The binder covered a largely hydrophobic surface of an isochorismatase family protein from Priestia (possibly a single domain of it), made up of an exposed strand edge and the loops and helices around it. One binder strand paired with that edge, while neighbouring strands and loops lay over the surrounding side chains. All structures and outcomes here are unverified predictions from a structural model, not measurements.

Target sequence: MYKNVKIFRKNKETENHLKENKIEKVVIVGLTTPHYVSTFTRMSDNLGFETYLVSDATAAFAIKGADHAYYPAEQIHTVSLATLDNEFAKVLTTEELIKKLNLTEAIQSY

Starting binder: QFKGKISIKKKGGKLIVSVVFVDDKGKKRKFKLQFEDDDDDDDDDDTWLLIVLFNFGGDDDDPPFFNPNFDYDDDDDIFASPLLFPLKTN

Co-folded model of the target and the binder:
């Protein structure tokens, strides 16, 4: 259940709502680092938000390249972060994020 | 095929986001994040937004895009993405 999530119907409405609520900083988590995560990270920075990308709350899958080589998931993830860090986002860990937000430490289970 | 689930719930004044999935080596992976819940809007420090990105049950090669016109509700097994959560700082 997502009671506290605000969903906007138009791109313009979404941008206006974020500005009306004084959103300045965006934190991105999820799947996958080279695709969905990368796209949203670049869009968030392009819209003028200070963008943070959580390295231990994002992940990738292995990819077979056009050269037919197998690229392991960890390599895809690390390289994807490197292409985004300091260019479109500040990459940090969950622990670093929580410290920056001055919130209760995140619970990690595995 | 990508298999996983996401759990987002509010408990004890906290927002808890858990993502569990099986990676391409069959290993179970989990993210778990916990933040203060923005239940009651005093609006002082709400300058942070959490965006949760996922695509379970679809092709993982489809490019995601931000679509503010997308409505979501609790019907069937597909959650709308992205999900947006304002974060409260202390």
């Amino acid at each position: 259940m997502y009671k506290n999530v605000k969903i906007f119907r138009k791109n313009k409405e979404t941008e206006n709502h974020l500005k009306e609520n004084k959103i300045e900083k965006v934190v991105i988590v999820g799947l996958t680092t080279p695709h969905y995560v990368s796209t949203f990270t670049r869009m968030s920075d392009n819209l003028g938000f200070e963008t943070y990308l959580v390295s231990d709350a994002t992940a990738a899958f292995a990819i077979k390249g056009a050269d037919h080589a197998y690229y392991p998931a960890e390599q895809i993830h690390t390289v994807s972060l490197a292409t985004l860090d300091n260019e479109f986002a500040k990459v940090l860990t969950t622990e670093e994020l929580i410290k920056k937000l001055n919130l209760t430490e995140a619970i990690q289970s595995y | 095929q990508f298999k996983g689930k996401i759990s987002i719930k509010k408990k004890g004044g906290k927002l808890i986001v858990s993502v569990v999935f099986v990676d391409d080596k069959g290993k179970k992976r989990k993210f778990k994040l916990q933040f203060e819940d923005d239940d009651d809007d005093d609006d002082d420090d709400d300058t942070w937004l959490l965006i949760v990105l996922f695509n379970f049950g679809g092709d993982d090669d489809d490019p995601p895009f931000f679509n503010p016109n997308f409505d979501y509700d609790d019907d069937d097994d597909i959650f709308a993405s992205p999900l947006l959560f304002p974060l409260k700082t202390n």

Each variant was made from the running best, initially the starting binder, and compared with it.

## Variant 1: E36P

The binder's Glu36, in its third strand, only grazed target Leu103 and Thr104. The prediction was that E36P may render the binder far less potent, and no reliable binding pose emerged. Proline lacks a backbone NH and fits poorly within strands, so the damage was probably to the binder's own sheet.

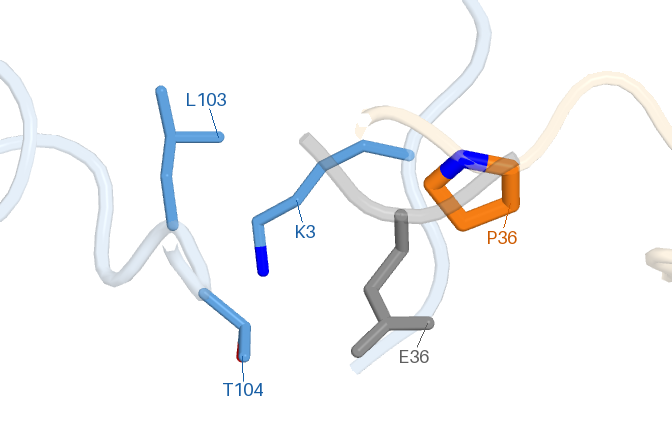
E36P near target Lys3, Leu103 and Thr104, with the old side chain gray, the new one orange and target residues blue. Only one of the repeated predictions is pictured each time, with dashes for its possible hydrogen bonds; the text counts only contacts that most of the models share.

## Variant 2: F31L and P68A

Binder Phe31, also in the third strand, rested against target Leu31, Asp56, Ala57 and Thr58; loop residue Pro68 made no consistent contact. The binder bearing both substitutions badly underperformed the running best in the model, which could not place it convincingly. Leucine may have covered too little of that patch, although this pair could not separate the two effects.

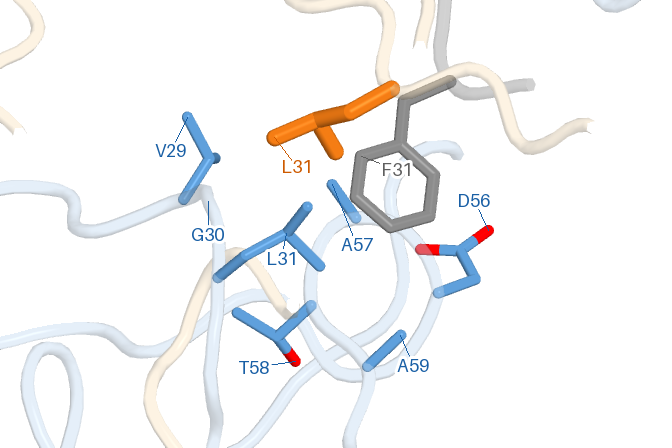
F31L laid onto the earlier pose, near target Leu31 and Asp56 to Ala59.

## Variant 3: F21M, F65A and P82F

In the binder's second strand, Phe21 contacted target Leu31, Ala59 and Phe61. Among its loops, Phe65 had no lasting contact and Pro82 met target Phe40. Together the changes decreased predicted affinity and left the pose uncertain. Losing a flat ring at position 21 or adding bulk at 82 could each have been responsible.

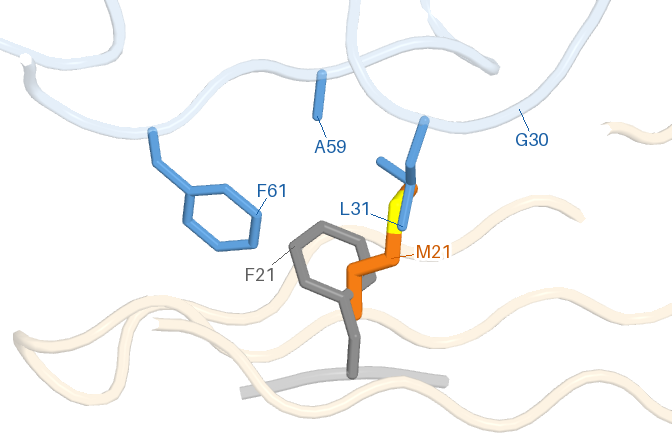
F21M laid onto the earlier pose, beside target Leu31, Ala59 and Phe61.

## Variant 4: L33Y

Binder Leu33 sat in the third strand against target Val29 and Thr94. Once L33Y was in the sequence, computed affinity was much lower, with no dependable pose. Tyrosine is longer and ends in a hydroxyl, probably a poor match for a space that suited a compact, nonpolar side chain.

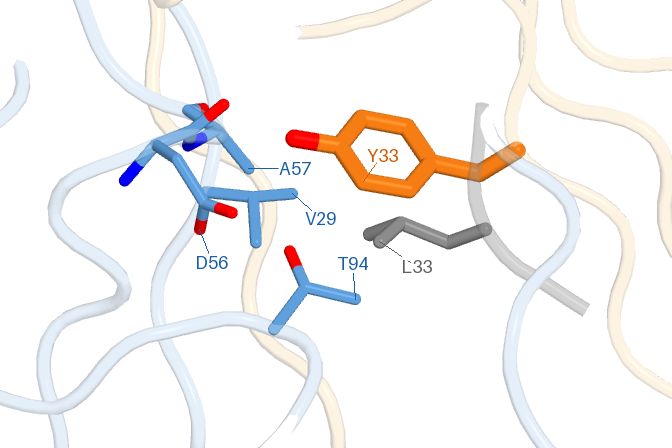
L33Y laid onto the earlier pose, near target Val29, Ala57 and Thr94.

## Variant 5: I8K, D24L and N90Y

The binder's first-strand Ile8 made no regular target contact, and its terminal Asn90 brushed target Leu101 to Leu103. Its loop residue Asp24 lay against target Ala62 and hydrogen-bonded to that residue's backbone. Modelling suggested that the trio may make the binder much less potent, and it gave no trustworthy pose. Leucine cannot supply aspartate's hydrogen bond, but lysine at position 8 might equally have upset the fold.

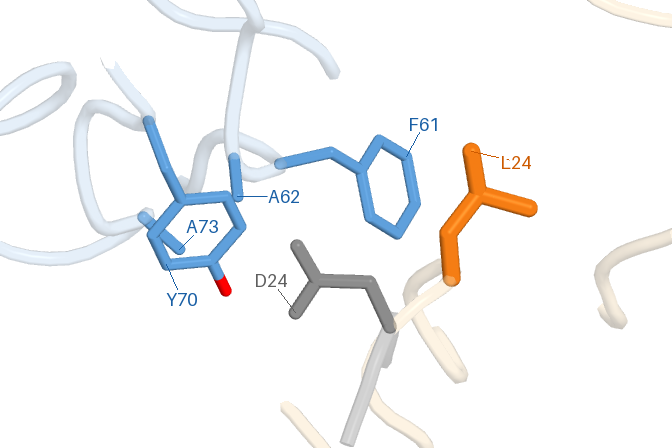
D24L laid onto the earlier pose, near target Phe61 and Ala62.

## Variant 6: D24L and L50Q

Here the substitution at binder Asp24, the partner of target Ala62, accompanied one at Leu50, which lay on target Val27 and Val29 from the fourth, pairing strand. This binder was predicted to fall far short of the running best and could not be positioned reliably. Burying a polar amide against valines is usually costly, though D24L may have contributed.

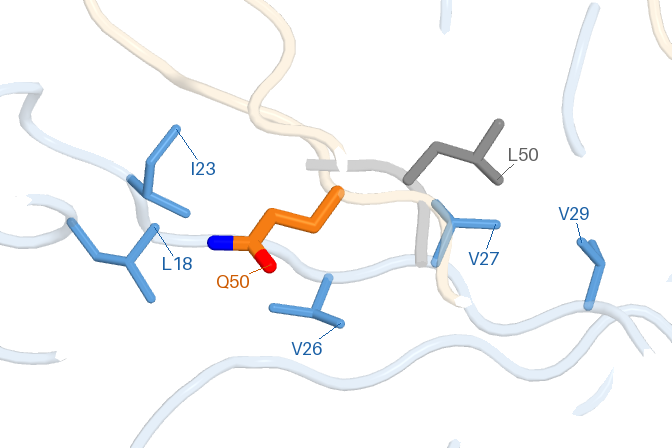
L50Q laid onto the earlier pose, near target Val27 and Val29.

## Variant 7: L53F

Binder Leu53, further along the pairing strand, nestled among target Ile28, Tyr36, Val37 and Phe40, with backbone hydrogen bonds to target Val29 and Leu31. The L53F change sharply decreased modelled affinity, and the binding mode became unclear. A rigid ring probably overfilled this pocket and strained the strand pairing.

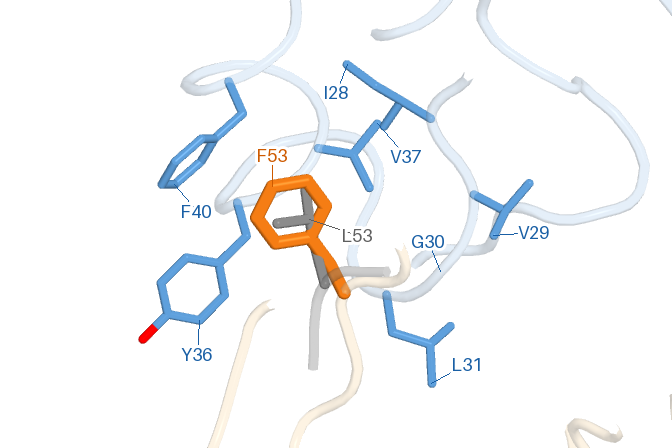
L53F among target Ile28, Tyr36, Val37 and Phe40.

## Variant 8: D23N

Binder Asp23, in the second strand, made only glancing contact with target Phe61. With D23N in place, expected affinity was essentially unchanged, and the starting binder remained the running best. Asn23 held no consistent contact, and the pose shifted. Binder Arg29 gained a salt bridge to target Glu74, while binder Phe2 left target Leu31, Phe21 left target Phe61, and Asp24 lost its hydrogen bond. The gain and losses may have roughly cancelled.

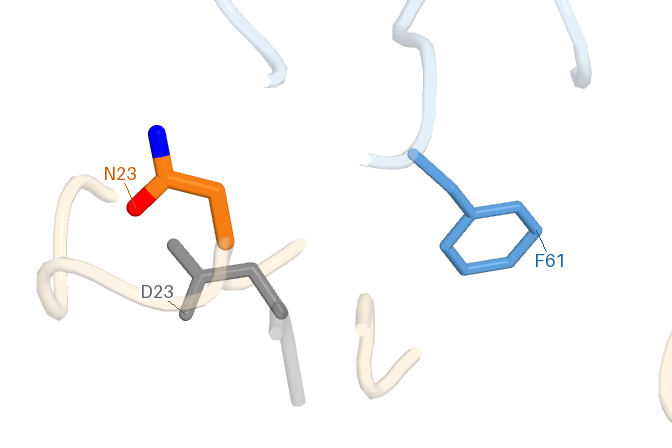
D23N beside target Phe61.

## Variant 9: Q34R and D45S

The binder's third-strand Gln34 leaned on target Ile107, while loop residue Asp45 had no stable contact. The pair, the model indicated, may render the binder more potent, and it was carried forward. Arg34 just reached target Ile98, and Ser45 stayed clear of the target. In the shifted pose, binder Leu87 met target Leu101 and binder Phe2 lost target Leu31. These contacts hardly explained the gain; reducing the very acidic binder's negative charge may have helped.

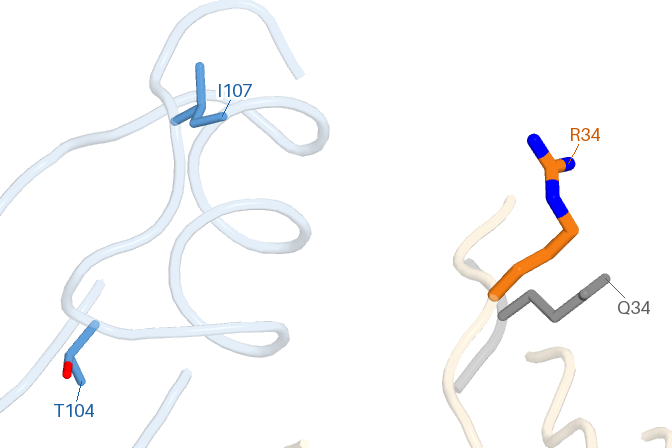
Q34R near target Thr104 and Ile107.

## Variant 10: F31L

In the new running best, binder Phe31 spanned target Leu31 and Asp56 through Ala59. The binder bearing F31L alone did far worse in the prediction and had no well-defined pose. This isolated what variant 2 had hinted at: hydrophobicity was apparently not enough, and the patch seemed to need a broad ring.

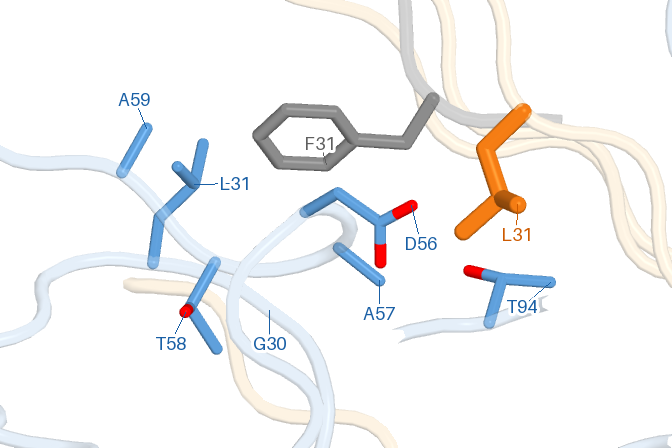
F31L against target Leu31 and Asp56 to Ala59.

## Variant 11: S81N

Ser81, in a binder loop, hydrogen-bonded to target Tyr36. The S81N change greatly reduced predicted affinity, leaving no credible placement on the target. Asparagine can also form hydrogen bonds, so its extra length and different geometry were the likely problem.

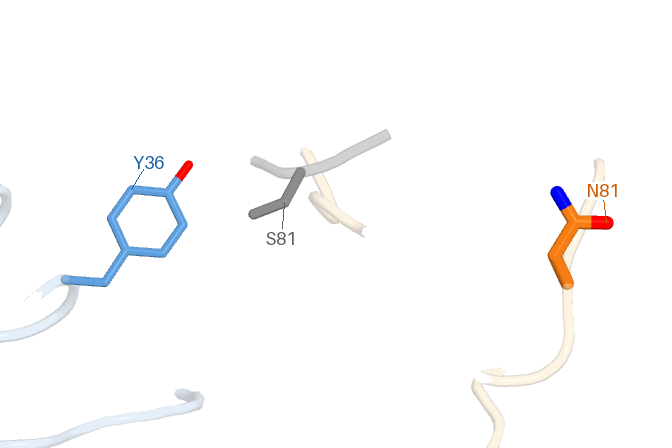
S81N laid onto the earlier pose, beside target Tyr36.

## Variant 12: V22A

Binder Val22, in the second strand, lightly brushed target Phe61. Once V22A was introduced, modelled affinity was lower. Ala22 kept that faint contact, but the pose moved. Binder Phe2 traded target Thr32 for Leu31, and binder Pro82 reached target Asn4 and Val5. Meanwhile, binder Asp24 lost its hydrogen bond and Leu49 left target Leu18. Alanine favors strands less than valine does, so the cost may have been indirect.

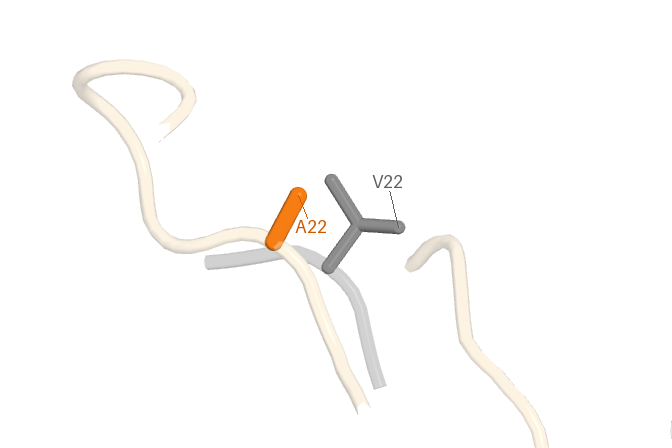
V22A, with no target residue close enough to draw.

## Variant 13: L49A, I51L and N90R

Binder Leu49 contacted target Leu18 and Ile23, Ile51 contacted target Val26, and both made backbone hydrogen bonds along the target's strand edge. Binder Asn90 touched target Asn102 and bonded backbone to backbone with Leu101. The computed result was that these substitutions may leave the binder far less potent, with its pose unresolved. Shrinking one side chain and rebranching another plausibly loosened the pairing strand, but no single culprit could be identified.

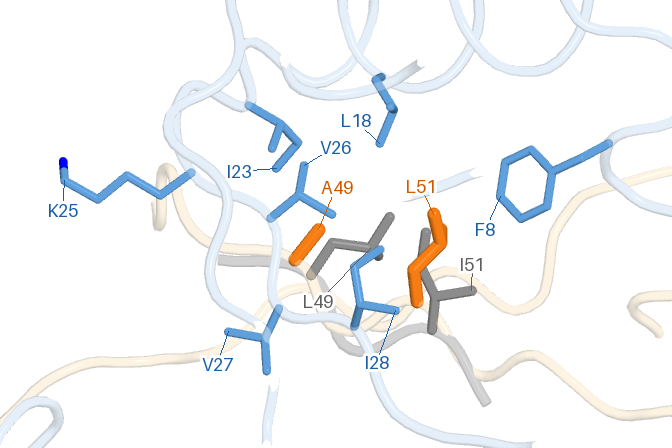
L49A and I51L near target Leu18, Ile23 and Val26.

## Variant 14: F2Y

Phe2, in the binder's N-terminal loop, lay against target Thr32 and Phe61. The binder bearing F2Y was predicted to outperform the running best and replaced it. Tyr2 kept those contacts, reached target Leu31 and hydrogen-bonded to its backbone. The added hydroxyl probably anchored a ring that already fitted. As the pose adjusted, binder Pro82 met target Phe8 and Thr89 met target Thr104, while binder Leu87 left target Leu101.

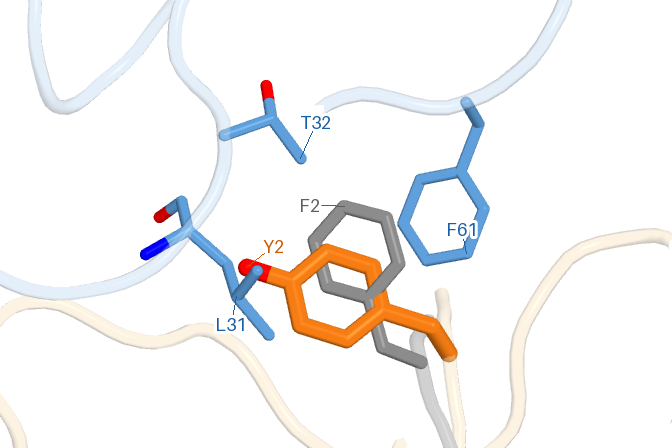
F2Y beside target Leu31, Thr32 and Phe61.

## Variant 15: E36K, F66Q and D75K

Binder Glu36 and loop residue Asp75 had no persistent target contacts, while Phe66, also in a loop, skimmed target Lys3 and Asn4. The combined change decreased expected affinity. None of the new side chains engaged the target steadily, and binder Thr89 lost target Thr104. The contacts offered little explanation, but removing negative charge was evidently no general recipe.

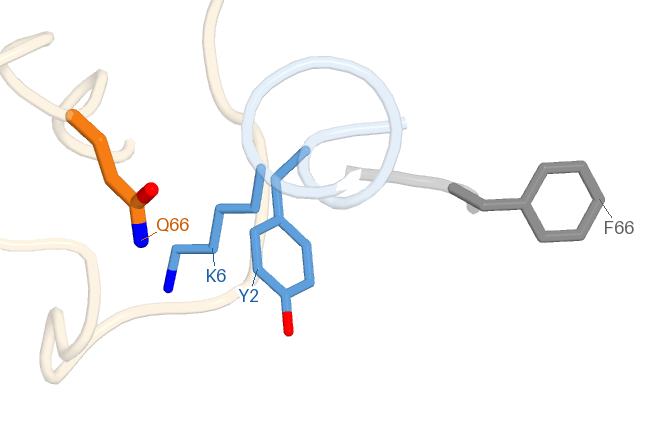
F66Q near target Tyr2 and Lys6, with the old binder laid onto the new pose.

## Variant 16: Y2H and F35L

Binder Tyr2 touched target Leu31, Thr32 and Phe61 and bonded to the Leu31 backbone. The binder's third-strand Phe35 lay on target Leu97, Ile98 and Leu101, in a helix. With both replaced, predicted affinity was far lower. His2 kept only Phe61, and Leu35 merely grazed target Leu101 and Glu105. The pose shifted: binder Ile51 gained target Phe40, but Phe31 lost target Thr58 and Leu33 lost target Ala57. Both smaller side chains probably left gaps, though their shares of the loss were unknown.

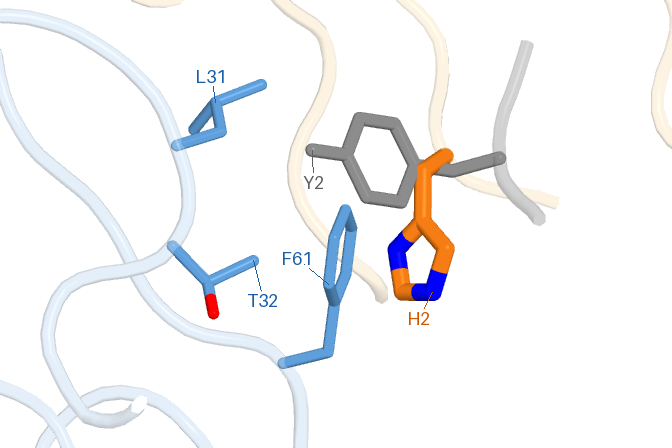
Y2H beside target Leu31, Thr32 and Phe61.

## Variant 17: V19I, F66Q and Y72R

The binder's second-strand Val19 and loop residue Tyr72 made no sustained target contact, and its Phe66 skimmed target Lys3 and Asn4. By the model's estimate, these substitutions may render the binder more potent, and all were kept. Ile19 just reached target Val29 and Gly30, while Gln66 and Arg72 found no steady partner. Binder Phe31 lost target Leu31, and Pro82 lost target Phe8. Isoleucine's extra carbon may have improved packing, but the contacts left the gain largely unexplained. F66Q had also appeared in the weaker variant 15, so its own effect stayed unclear.

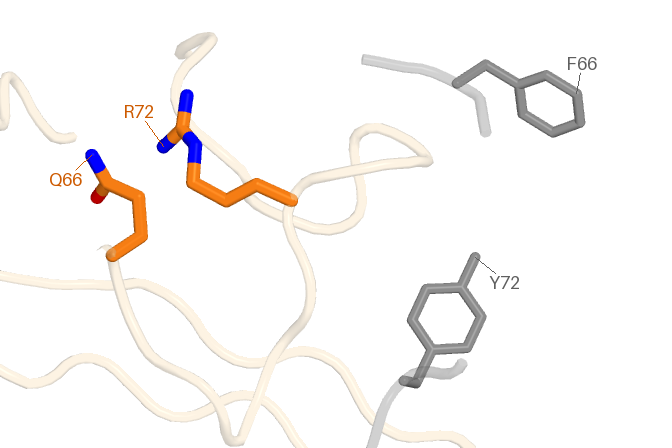
F66Q and Y72R, with the old binder laid onto the new pose and no target residue close enough to draw.

## The resulting design

Variant 17 was the overall best, carrying F2Y, V19I, Q34R, D45S, F66Q and Y72R. It was predicted to bind far better than the starting binder, with a confidently modelled interface.

Final binder: QYKGKISIKKKGGKLIVSIVFVDDKGKKRKFKLRFEDDDDDDDDSDTWLLIVLFNFGGDDDDPPFQNPNFDRDDDDDIFASPLLFPLKTN

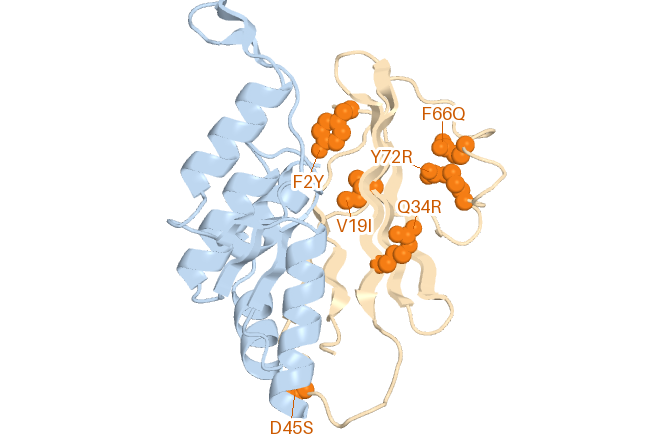
The final complex, with the target pale blue, the binder pale orange and side chains that differ from the start as orange spheres.

## What this target wants

The predictions favored a binder strand, Thr47 to Leu53, paired backbone to backbone with target Glu24 to Leu31 and lined with hydrophobic side chains. Position 53 preferred leucine to phenylalanine in the pocket by target Tyr36 and Phe40. Trp48 and Val52 also contributed contacts but were never varied.

Around that strand, the model favored phenylalanine at binder position 31 over target Asp56 to Ala59, compact leucine at 33, small serine at 81 beside target Tyr36, and tyrosine at 2 to reach the backbone of target Leu31. Binder Phe21, Asp24, Phe35, Leu49, Leu50 and Ile51 also looked worth keeping, although they were changed only in combinations.

The predictions argued against enlarging snug side chains, shrinking interface rings or putting polar groups on the hydrophobic face. They also disfavored weak strand formers, such as proline at binder position 36 or alanine at 22, even where the original residue scarcely met the target.